Side-chain changes in a nanobody against a cyclophilin-like fold protein

The target is a cyclophilin-like fold protein from Gammaproteobacteria, possibly one domain of a longer chain, and the binder is a nanobody (VHH). Every structure here is predicted, and every verdict on binding is computed from those structures rather than measured.

Target sequence: MYNIRITIGDRVVSACLEDSAATRDFMAQLPLNLDLEDYSATEKIAYLPHKLATDGAPSGINPEVGDVTYYAPWGNLALFYRDFGYSSGLVRLGRITGGLEHLGYRGSKLVKIERVPGN

Starting design: QLQLQESGPGLVKPSETLSLTCTVSGGSVSRSLYAWGWIRQPPGKGLEWIGHISFGGVTYYNPSLENRVTISVDTSKNQFSLKLSSVTAADTAVYYCARFFMYDLQGSHRGQGTLVTVSS

This is the structural model for those sequences.
Amino acid sequence: MYNIRITIGDRVVSACLEDSAATRDFMAQLPLNLDLEDYSATEKIAYLPHKLATDGAPSGINPEVGDVTYYAPWGNLALFYRDFGYSSGLVRLGRITGGLEHLGYRGSKLVKIERVPGN
Amino acid sequence: QLQLQESGPGLVKPSETLSLTCTVSGGSVSRSLYAWGWIRQPPGKGLEWIGHISFGGVTYYNPSLENRVTISVDTSKNQFSLKLSSVTAADTAVYYCARFFMYDLQGSHRGQGTLVTVSS
Repeated sequence: MYNIRITIGDRVVSACLEDSAATRDFMAQLPLNLDLEDYSATEKIAYLPHKLATDGAPSGINPEVGDVTYYAPWGNLALFYRDFGYSSGLVRLGRITGGLEHLGYRGSKLVKIERVPGN
Repeated sequence: QLQLQESGPGLVKPSETLSLTCTVSGGSVSRSLYAWGWIRQPPGKGLEWIGHISFGGVTYYNPSLENRVTISVDTSKNQFSLKLSSVTAADTAVYYCARFFMYDLQGSHRGQGTLVTVSS
């Protein structure tokens, strides 16, 4: 299990990621400063500088509110704040554990994504 | 209005590289909410997605073709391209360039298509 924090201005979104090939590749890229922008009224997205290995992941998922995901065909994180239908190529990385309401802004904001230090 | 136009040779010899360019007008290849790529339709068959390149520069290819496909973008010319190496007669098809929304491999806007024949 990995803990991360997403800082948006003076607000913080917390998430817990499961251990997988994709999450190990994602953690290796942190810390990151990314533009986190709205895609439809369902998710915030940010493009990663390097793609993630998706070995062992299902071919797709039905994302749910609070899911932290990766869309392999585009190479972006997708943070869901509403449910969405089945999406091929979407890989669940983990879940938002706090601050979900801070994803409700319009447009794009520069955010910092970083590991939460271990205990 | 958005227009996509394919260009390139209509005849390619077996074992050579098929090379096509898509020129985009009425829009920009540098838009964060789209991907750009290629679809083909072999004679008498359905559409087959080849691959695309996202705003972040990530290429994603049909697994059946991925070792032979390269898609790239030239933002200065507002163009993107396809190279498909080691072609055979099975690669004869109408090739379309297209703009993609997220989660869509069918393409929201396609060019007119260009027939490429692989023949000696």

Residues are numbered sequentially along each chain, not by an antibody scheme. All mutations are in the binder.

The starting design uses all three binding loops. In CDR1, Ser32 hydrogen-bonds to target Glu37 and Tyr47, Leu33 rests on target Tyr39, and Ala35 meets target Trp74. In CDR2, His52, Ser54 and Val58 gather around that same tryptophan, while Phe55 lies against target Tyr47 and Tyr60 against target Pro73. From CDR3, Met102 and Tyr103 reach a largely aromatic surface around target Tyr71. This design is the first lead, and each candidate is built from the current lead and compared with it.

1. Tyr60 to Asp, in CDR2, improves predicted binding. Both side chains lie against target Pro73, so that contact does not require a ring. A small polar residue may suit the spot better, though the contacts do not show why. This candidate becomes the current lead.

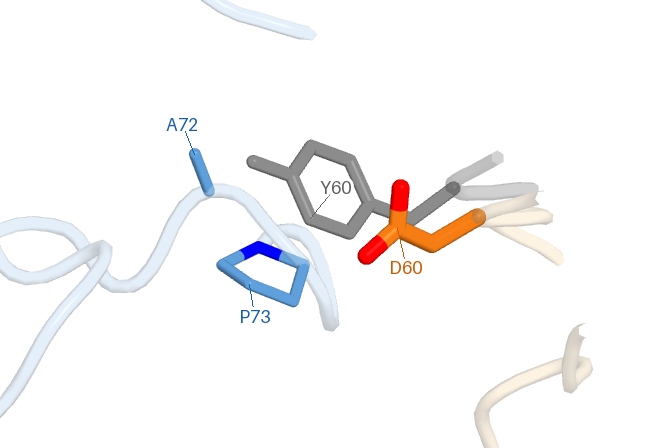
Tyr60 to Asp beside target Ala72 and Pro73, with the old side chain gray, the new one orange and target residues blue. Only one of the repeated predictions is pictured each time, with dashes for its possible hydrogen bonds; the text counts only contacts that most of the models share.

2. Ala35 to Pro in CDR1, with Asp60 to Tyr in CDR2, sharply reduces predicted binding. The lead's contacts here are with target Trp74 and Pro73, but the candidate cannot be placed reliably. Since the starting design accommodates Tyr60, proline is the likelier cause, perhaps because it constrains the backbone and removes an amide hydrogen. Neither mutation is kept.

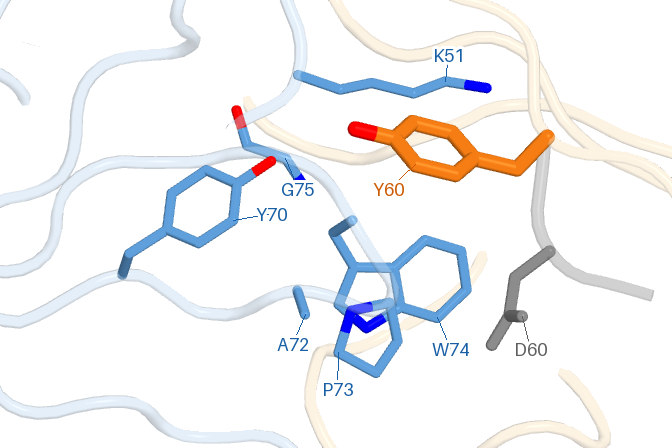
Asp60 to Tyr, with target Lys51, Tyr70, Ala72, Pro73, Trp74 and Gly75.

3. Tyr103 to Leu, in CDR3, makes predicted affinity much lower. The tyrosine hydrogen-bonds to target Glu43, makes a backbone hydrogen bond to target Tyr71, and nestles against target Tyr71, Phe84 and Ser87. Leucine offers neither a flat ring nor a hydroxyl, which may be why no dependable complex emerges. Tyr103 stays.

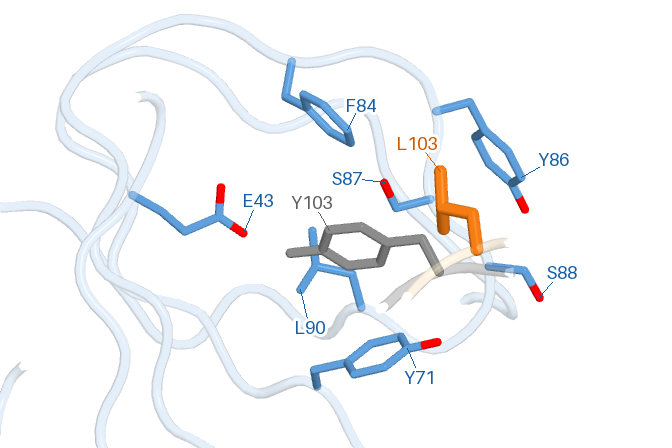
Tyr103 to Leu, laid onto the lead's pose, near target Glu43, Tyr71, Phe84 and Ser87.

4. Ala35 to Met, together with Tyr103 to Phe, is predicted to destabilize the complex severely. The binder's position becomes uncertain. Methionine may crowd target Trp74 where alanine fits, and phenylalanine lacks the hydroxyl for bonding to target Glu43. Either could be responsible, and both are dropped.

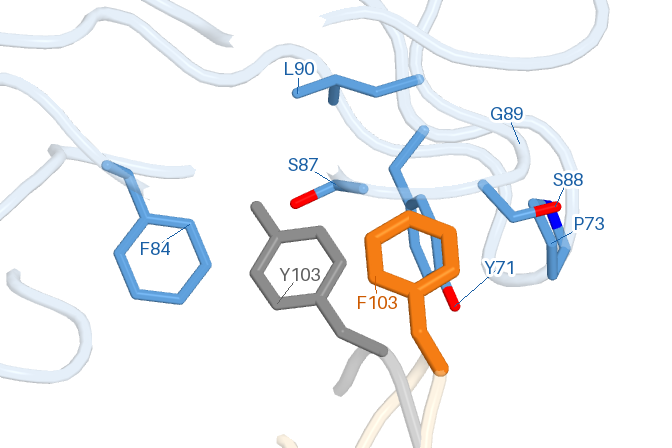
Tyr103 to Phe, laid onto the lead's pose, near target Tyr71, Phe84 and Ser87.

5. With Tyr34 to Arg, in CDR1, the modelled interaction gets weaker. Tyrosine only grazes target Trp74, and arginine merely brushes target Tyr47 and Trp74. Its neighbours change more: binder Ser32 loses its backbone hydrogen bond to target Tyr47, while binder Leu33 gains one and also meets target Ile45. Tyr34 may therefore help set the loop's shape, and it is retained.

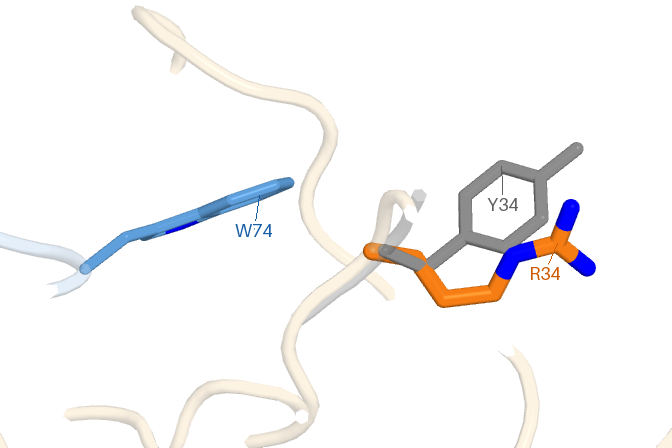
Tyr34 to Arg beside target Trp74.

6. Phe101 to Glu and Met102 to Leu, both in CDR3, are predicted to diminish binding greatly. In the lead, Phe101 skims target Tyr39 and Trp74, while Met102 fits among target Tyr39, Ile45, Tyr71 and Trp74. The candidate has no trustworthy placement. A charge beside these rings could be costly, as could a branched leucine in place of flexible methionine. The current lead stands.

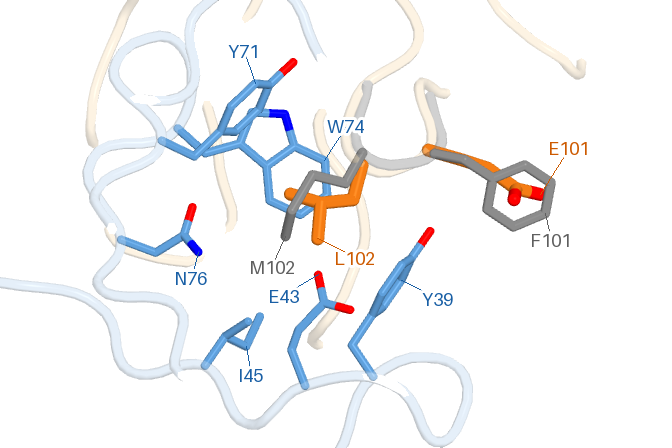
Met102 to Leu and Phe101 to Glu, with target Tyr39, Ile45, Tyr71 and Trp74.

7. Asp104 to Gly, in CDR3, leaves predicted affinity far lower. The aspartate has no lasting contact with the target, so direct contacts do not explain why the model no longer settles on a binding arrangement. Glycine might loosen the loop that presents Met102 and Tyr103. It is not carried forward.

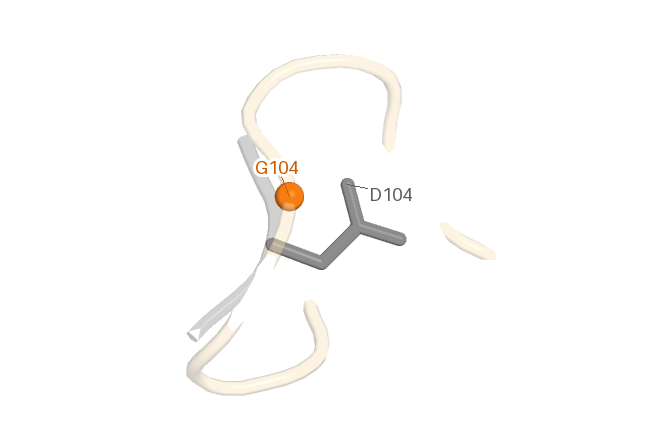
Asp104 to Gly, laid onto the lead's pose, with no target residue near enough to draw.

8. Ser54 to Gly in CDR2, with Phe101 to Tyr in CDR3, strongly reduces predicted binding. Serine lies against target Trp74 and hydrogen-bonds to its backbone, and glycine does neither. Binder Val58 also loses touch with target Lys51 and Gly75, although binder Thr59 gains a backbone hydrogen bond to that lysine. Position 101 keeps its glancing contacts, so the serine's loss is the more plausible cause, though it is not isolated. Both mutations are set aside.

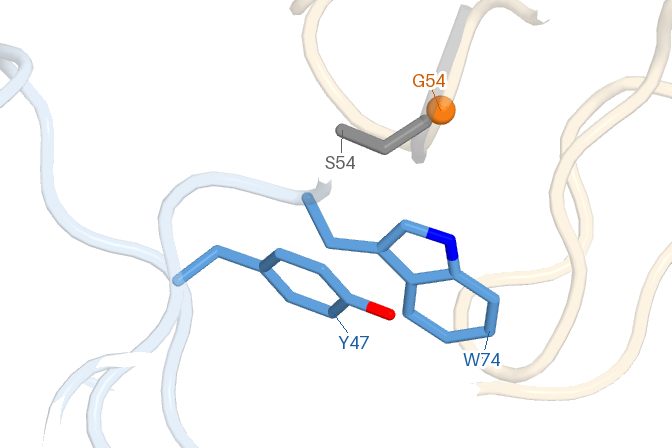
Ser54 to Gly beside target Tyr47 and Trp74.

9. Leu33 to Ile in CDR1, with Asp104 to Glu in CDR3, is predicted to boost binding. In the lead, leucine touches target Glu37 and Tyr39, whereas isoleucine keeps only the tyrosine. Neither acid at 104 engages the target steadily. Both changes preserve side-chain character, and the contacts do not account for the gain. The pair joins Asp60 in the current lead.

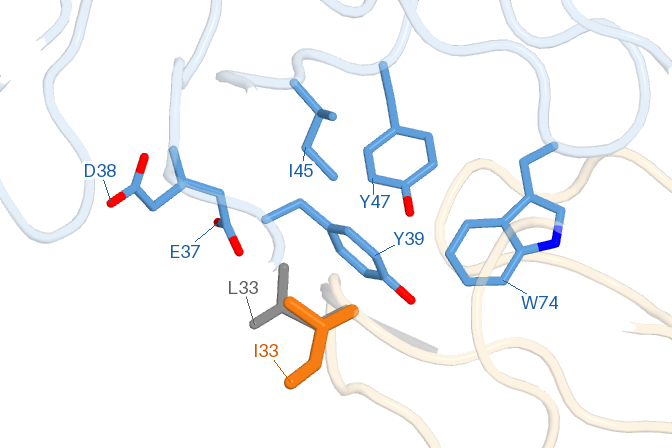
Leu33 to Ile, with target Glu37, Asp38, Tyr39, Ile45, Tyr47 and Trp74.

10. Ile33 to Leu, with Val58 to Ser in CDR2, makes the modelled interaction much weaker. Leucine regains target Glu37, and binder Thr59 adds a backbone hydrogen bond to target Lys51. However, where valine presses against target Lys51, Trp74 and Gly75, serine makes only faint contact. Losing that nonpolar cover probably matters more than restoring a leucine that earlier leads carry. The lead is unchanged.

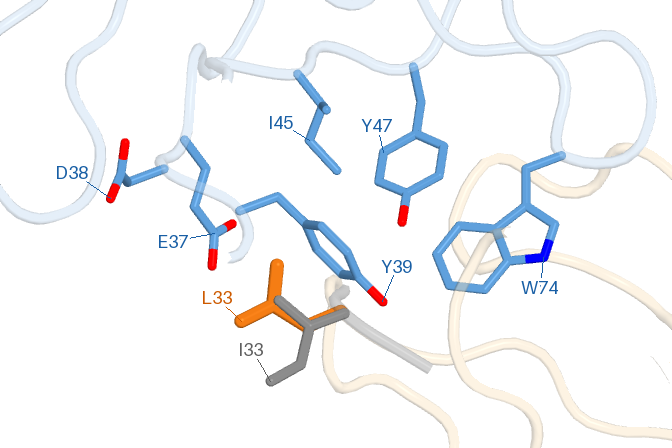
Ile33 to Leu, with target Glu37, Asp38, Tyr39, Ile45, Tyr47 and Trp74.

11. Met102 to Arg is predicted to destabilize the complex greatly. Methionine makes a backbone hydrogen bond to target Tyr39 and fills the hydrophobic space between that ring and target Ile45, Tyr71 and Trp74. With arginine, no reliable fit is found, plausibly because a longer, charged side chain is hard to bury there. Met102 remains.

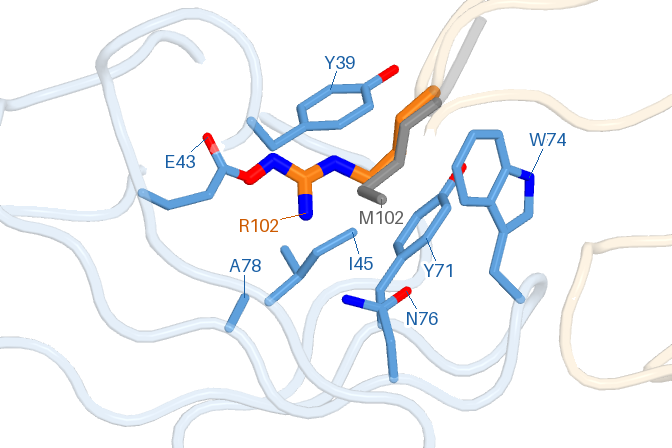
Met102 to Arg among target Tyr39, Glu43, Ile45, Tyr71 and Trp74.

12. For Phe55 to Tyr in CDR2, with Met102 to Glu, predicted affinity is much lower. How this candidate would sit is unresolved. Glutamate would bring a negative charge into methionine's hydrophobic site, close to target Glu43. That seems more disruptive than adding a hydroxyl to the ring that meets target Tyr47, but the effects are not separated. Neither is adopted.

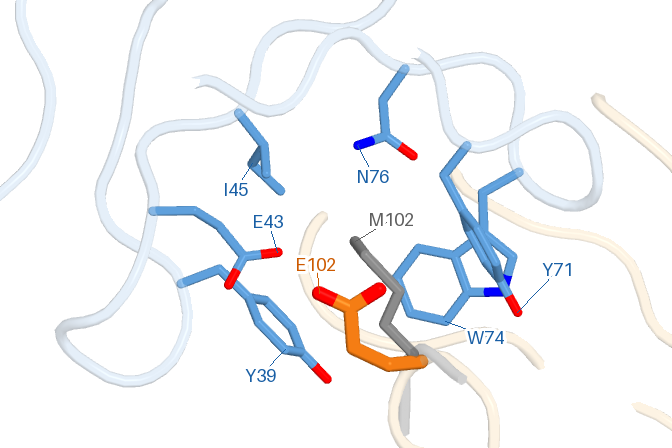
Met102 to Glu, laid onto the lead's pose, among target Tyr39, Glu43, Ile45, Tyr71 and Trp74.

13. Val58 to Phe reduces predicted binding by a wide margin. Phenylalanine meets target Lys51, Trp74 and Gly75 just as valine does, so the contacts alone give no explanation. The larger ring may fit awkwardly in a space suited to a compact side chain. The lead keeps valine.

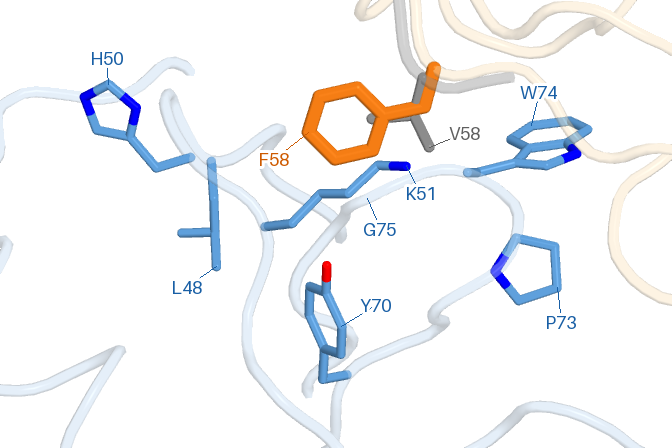
Val58 to Phe near target Lys51, Pro73, Trp74 and Gly75.

14. Thr59 to Met and Asp60 to Phe, both in CDR2, are predicted to diminish binding steeply. Threonine lightly brushes target Lys51 and Pro73, and aspartate rests on that proline. Their replacements yield no credible docking. A penalty for a ring at 60 would agree with the earlier preference for aspartate over tyrosine, but methionine may contribute too. Both are discarded.

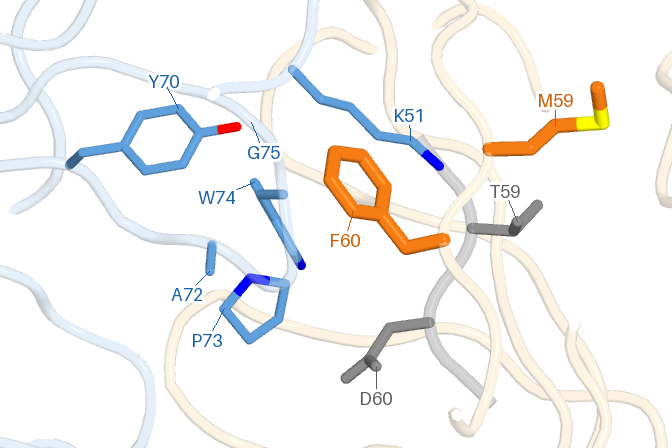
Asp60 to Phe and Thr59 to Met, with target Lys51, Ala72, Pro73 and Trp74.

15. With Ser54 to Asp and Asp60 to Ser, the modelled interaction gets far weaker. The lead's contacts with target Trp74 and Pro73 give way to an uncertain arrangement. An aspartate side chain is larger than serine's and normally cannot donate a hydrogen bond, so it may fit poorly against the backbone of target Trp74. The share due to Ser60 is unknown, and the current lead holds.

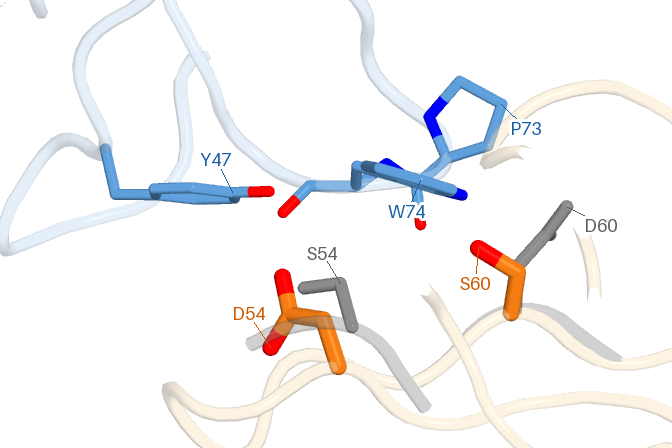
Ser54 to Asp and Asp60 to Ser, laid onto the lead's pose, near target Tyr47, Pro73 and Trp74.

16. Arg31 to Asn and Ile33 to Leu, both in CDR1, are predicted to stabilize the complex. Neither residue at 31 holds a contact with the target, and leucine lies on target Tyr39 as isoleucine does. The contacts leave the gain unexplained, though a change in loop shape or charge is possible. This candidate becomes the current lead.

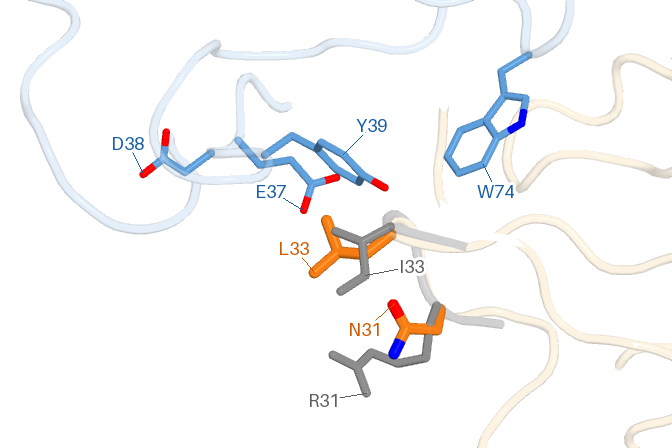
Ile33 to Leu and Arg31 to Asn, with target Glu37, Asp38, Tyr39 and Trp74.

17. Val58 to Ser, this time alone, makes predicted affinity far lower. Serine still touches target Trp74 and adds a hydrogen bond to target Lys51, but loses valine's contact with target Gly75. The new bond apparently cannot replace a snug nonpolar fit, which supports the reading of candidate 10. Val58 stays.

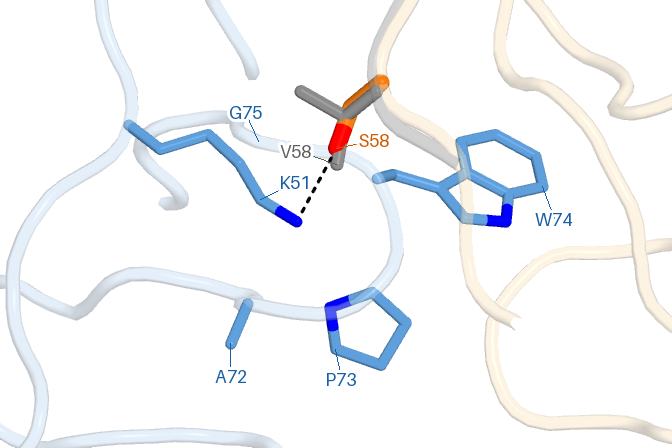
Val58 to Ser near target Lys51, Pro73, Trp74 and Gly75.

18. Leu33 to Pro, with Phe101 to Met, greatly reduces predicted binding. In the lead, leucine leans on target Tyr39, and phenylalanine lightly touches target Tyr39 and Trp74. The candidate has no well-defined position. Proline could distort CDR1, or losing the ring could unsettle CDR3. Neither mutation is kept.

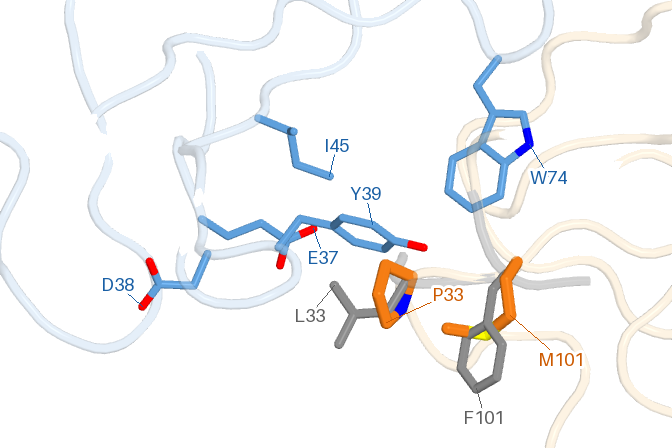
Leu33 to Pro and Phe101 to Met, with target Glu37, Asp38, Tyr39, Ile45 and Trp74.

The best design overall is candidate 16, with a confidently modelled interface and predicted binding far better than that of the start. It carries Arg31 to Asn, Tyr60 to Asp and Asp104 to Glu, with position 33 back at leucine.

Final design: QLQLQESGPGLVKPSETLSLTCTVSGGSVSNSLYAWGWIRQPPGKGLEWIGHISFGGVTDYNPSLENRVTISVDTSKNQFSLKLSSVTAADTAVYYCARFFMYELQGSHRGQGTLVTVSS

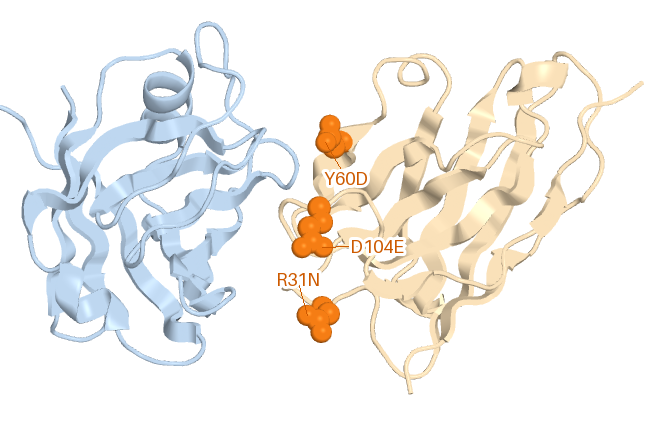
The whole final complex, with the target pale blue, the binder pale orange and side chains that differ from the start as orange spheres.

The predictions favor a binder that fits closely around target Trp74 and the nearby target rings of Tyr39, Tyr47 and Tyr71. In CDR3, that means flexible, nonpolar methionine at 102 and tyrosine at 103, which supplies both a ring and a hydrogen bond to target Glu43. In CDR2, they favor a small hydrogen-bond donor at 54, compact hydrophobic valine at 58, and aspartate over tyrosine at 60. In CDR1, every lead has a small alanine at 35 and leucine or isoleucine at 33. Binder Ser32 and Phe55 complete the interface, though neither is varied alone.

Away from direct contact, the best predicted design has Asn31 and Glu104, whose separate contributions are unknown. The predictions argue against a charge at 102, leucine at 103, serine or a bulky ring at 58, arginine at 34 and glycine at 104. On the less certain evidence of paired mutations, they also disfavor proline at 33 or 35 and replacing Ser54.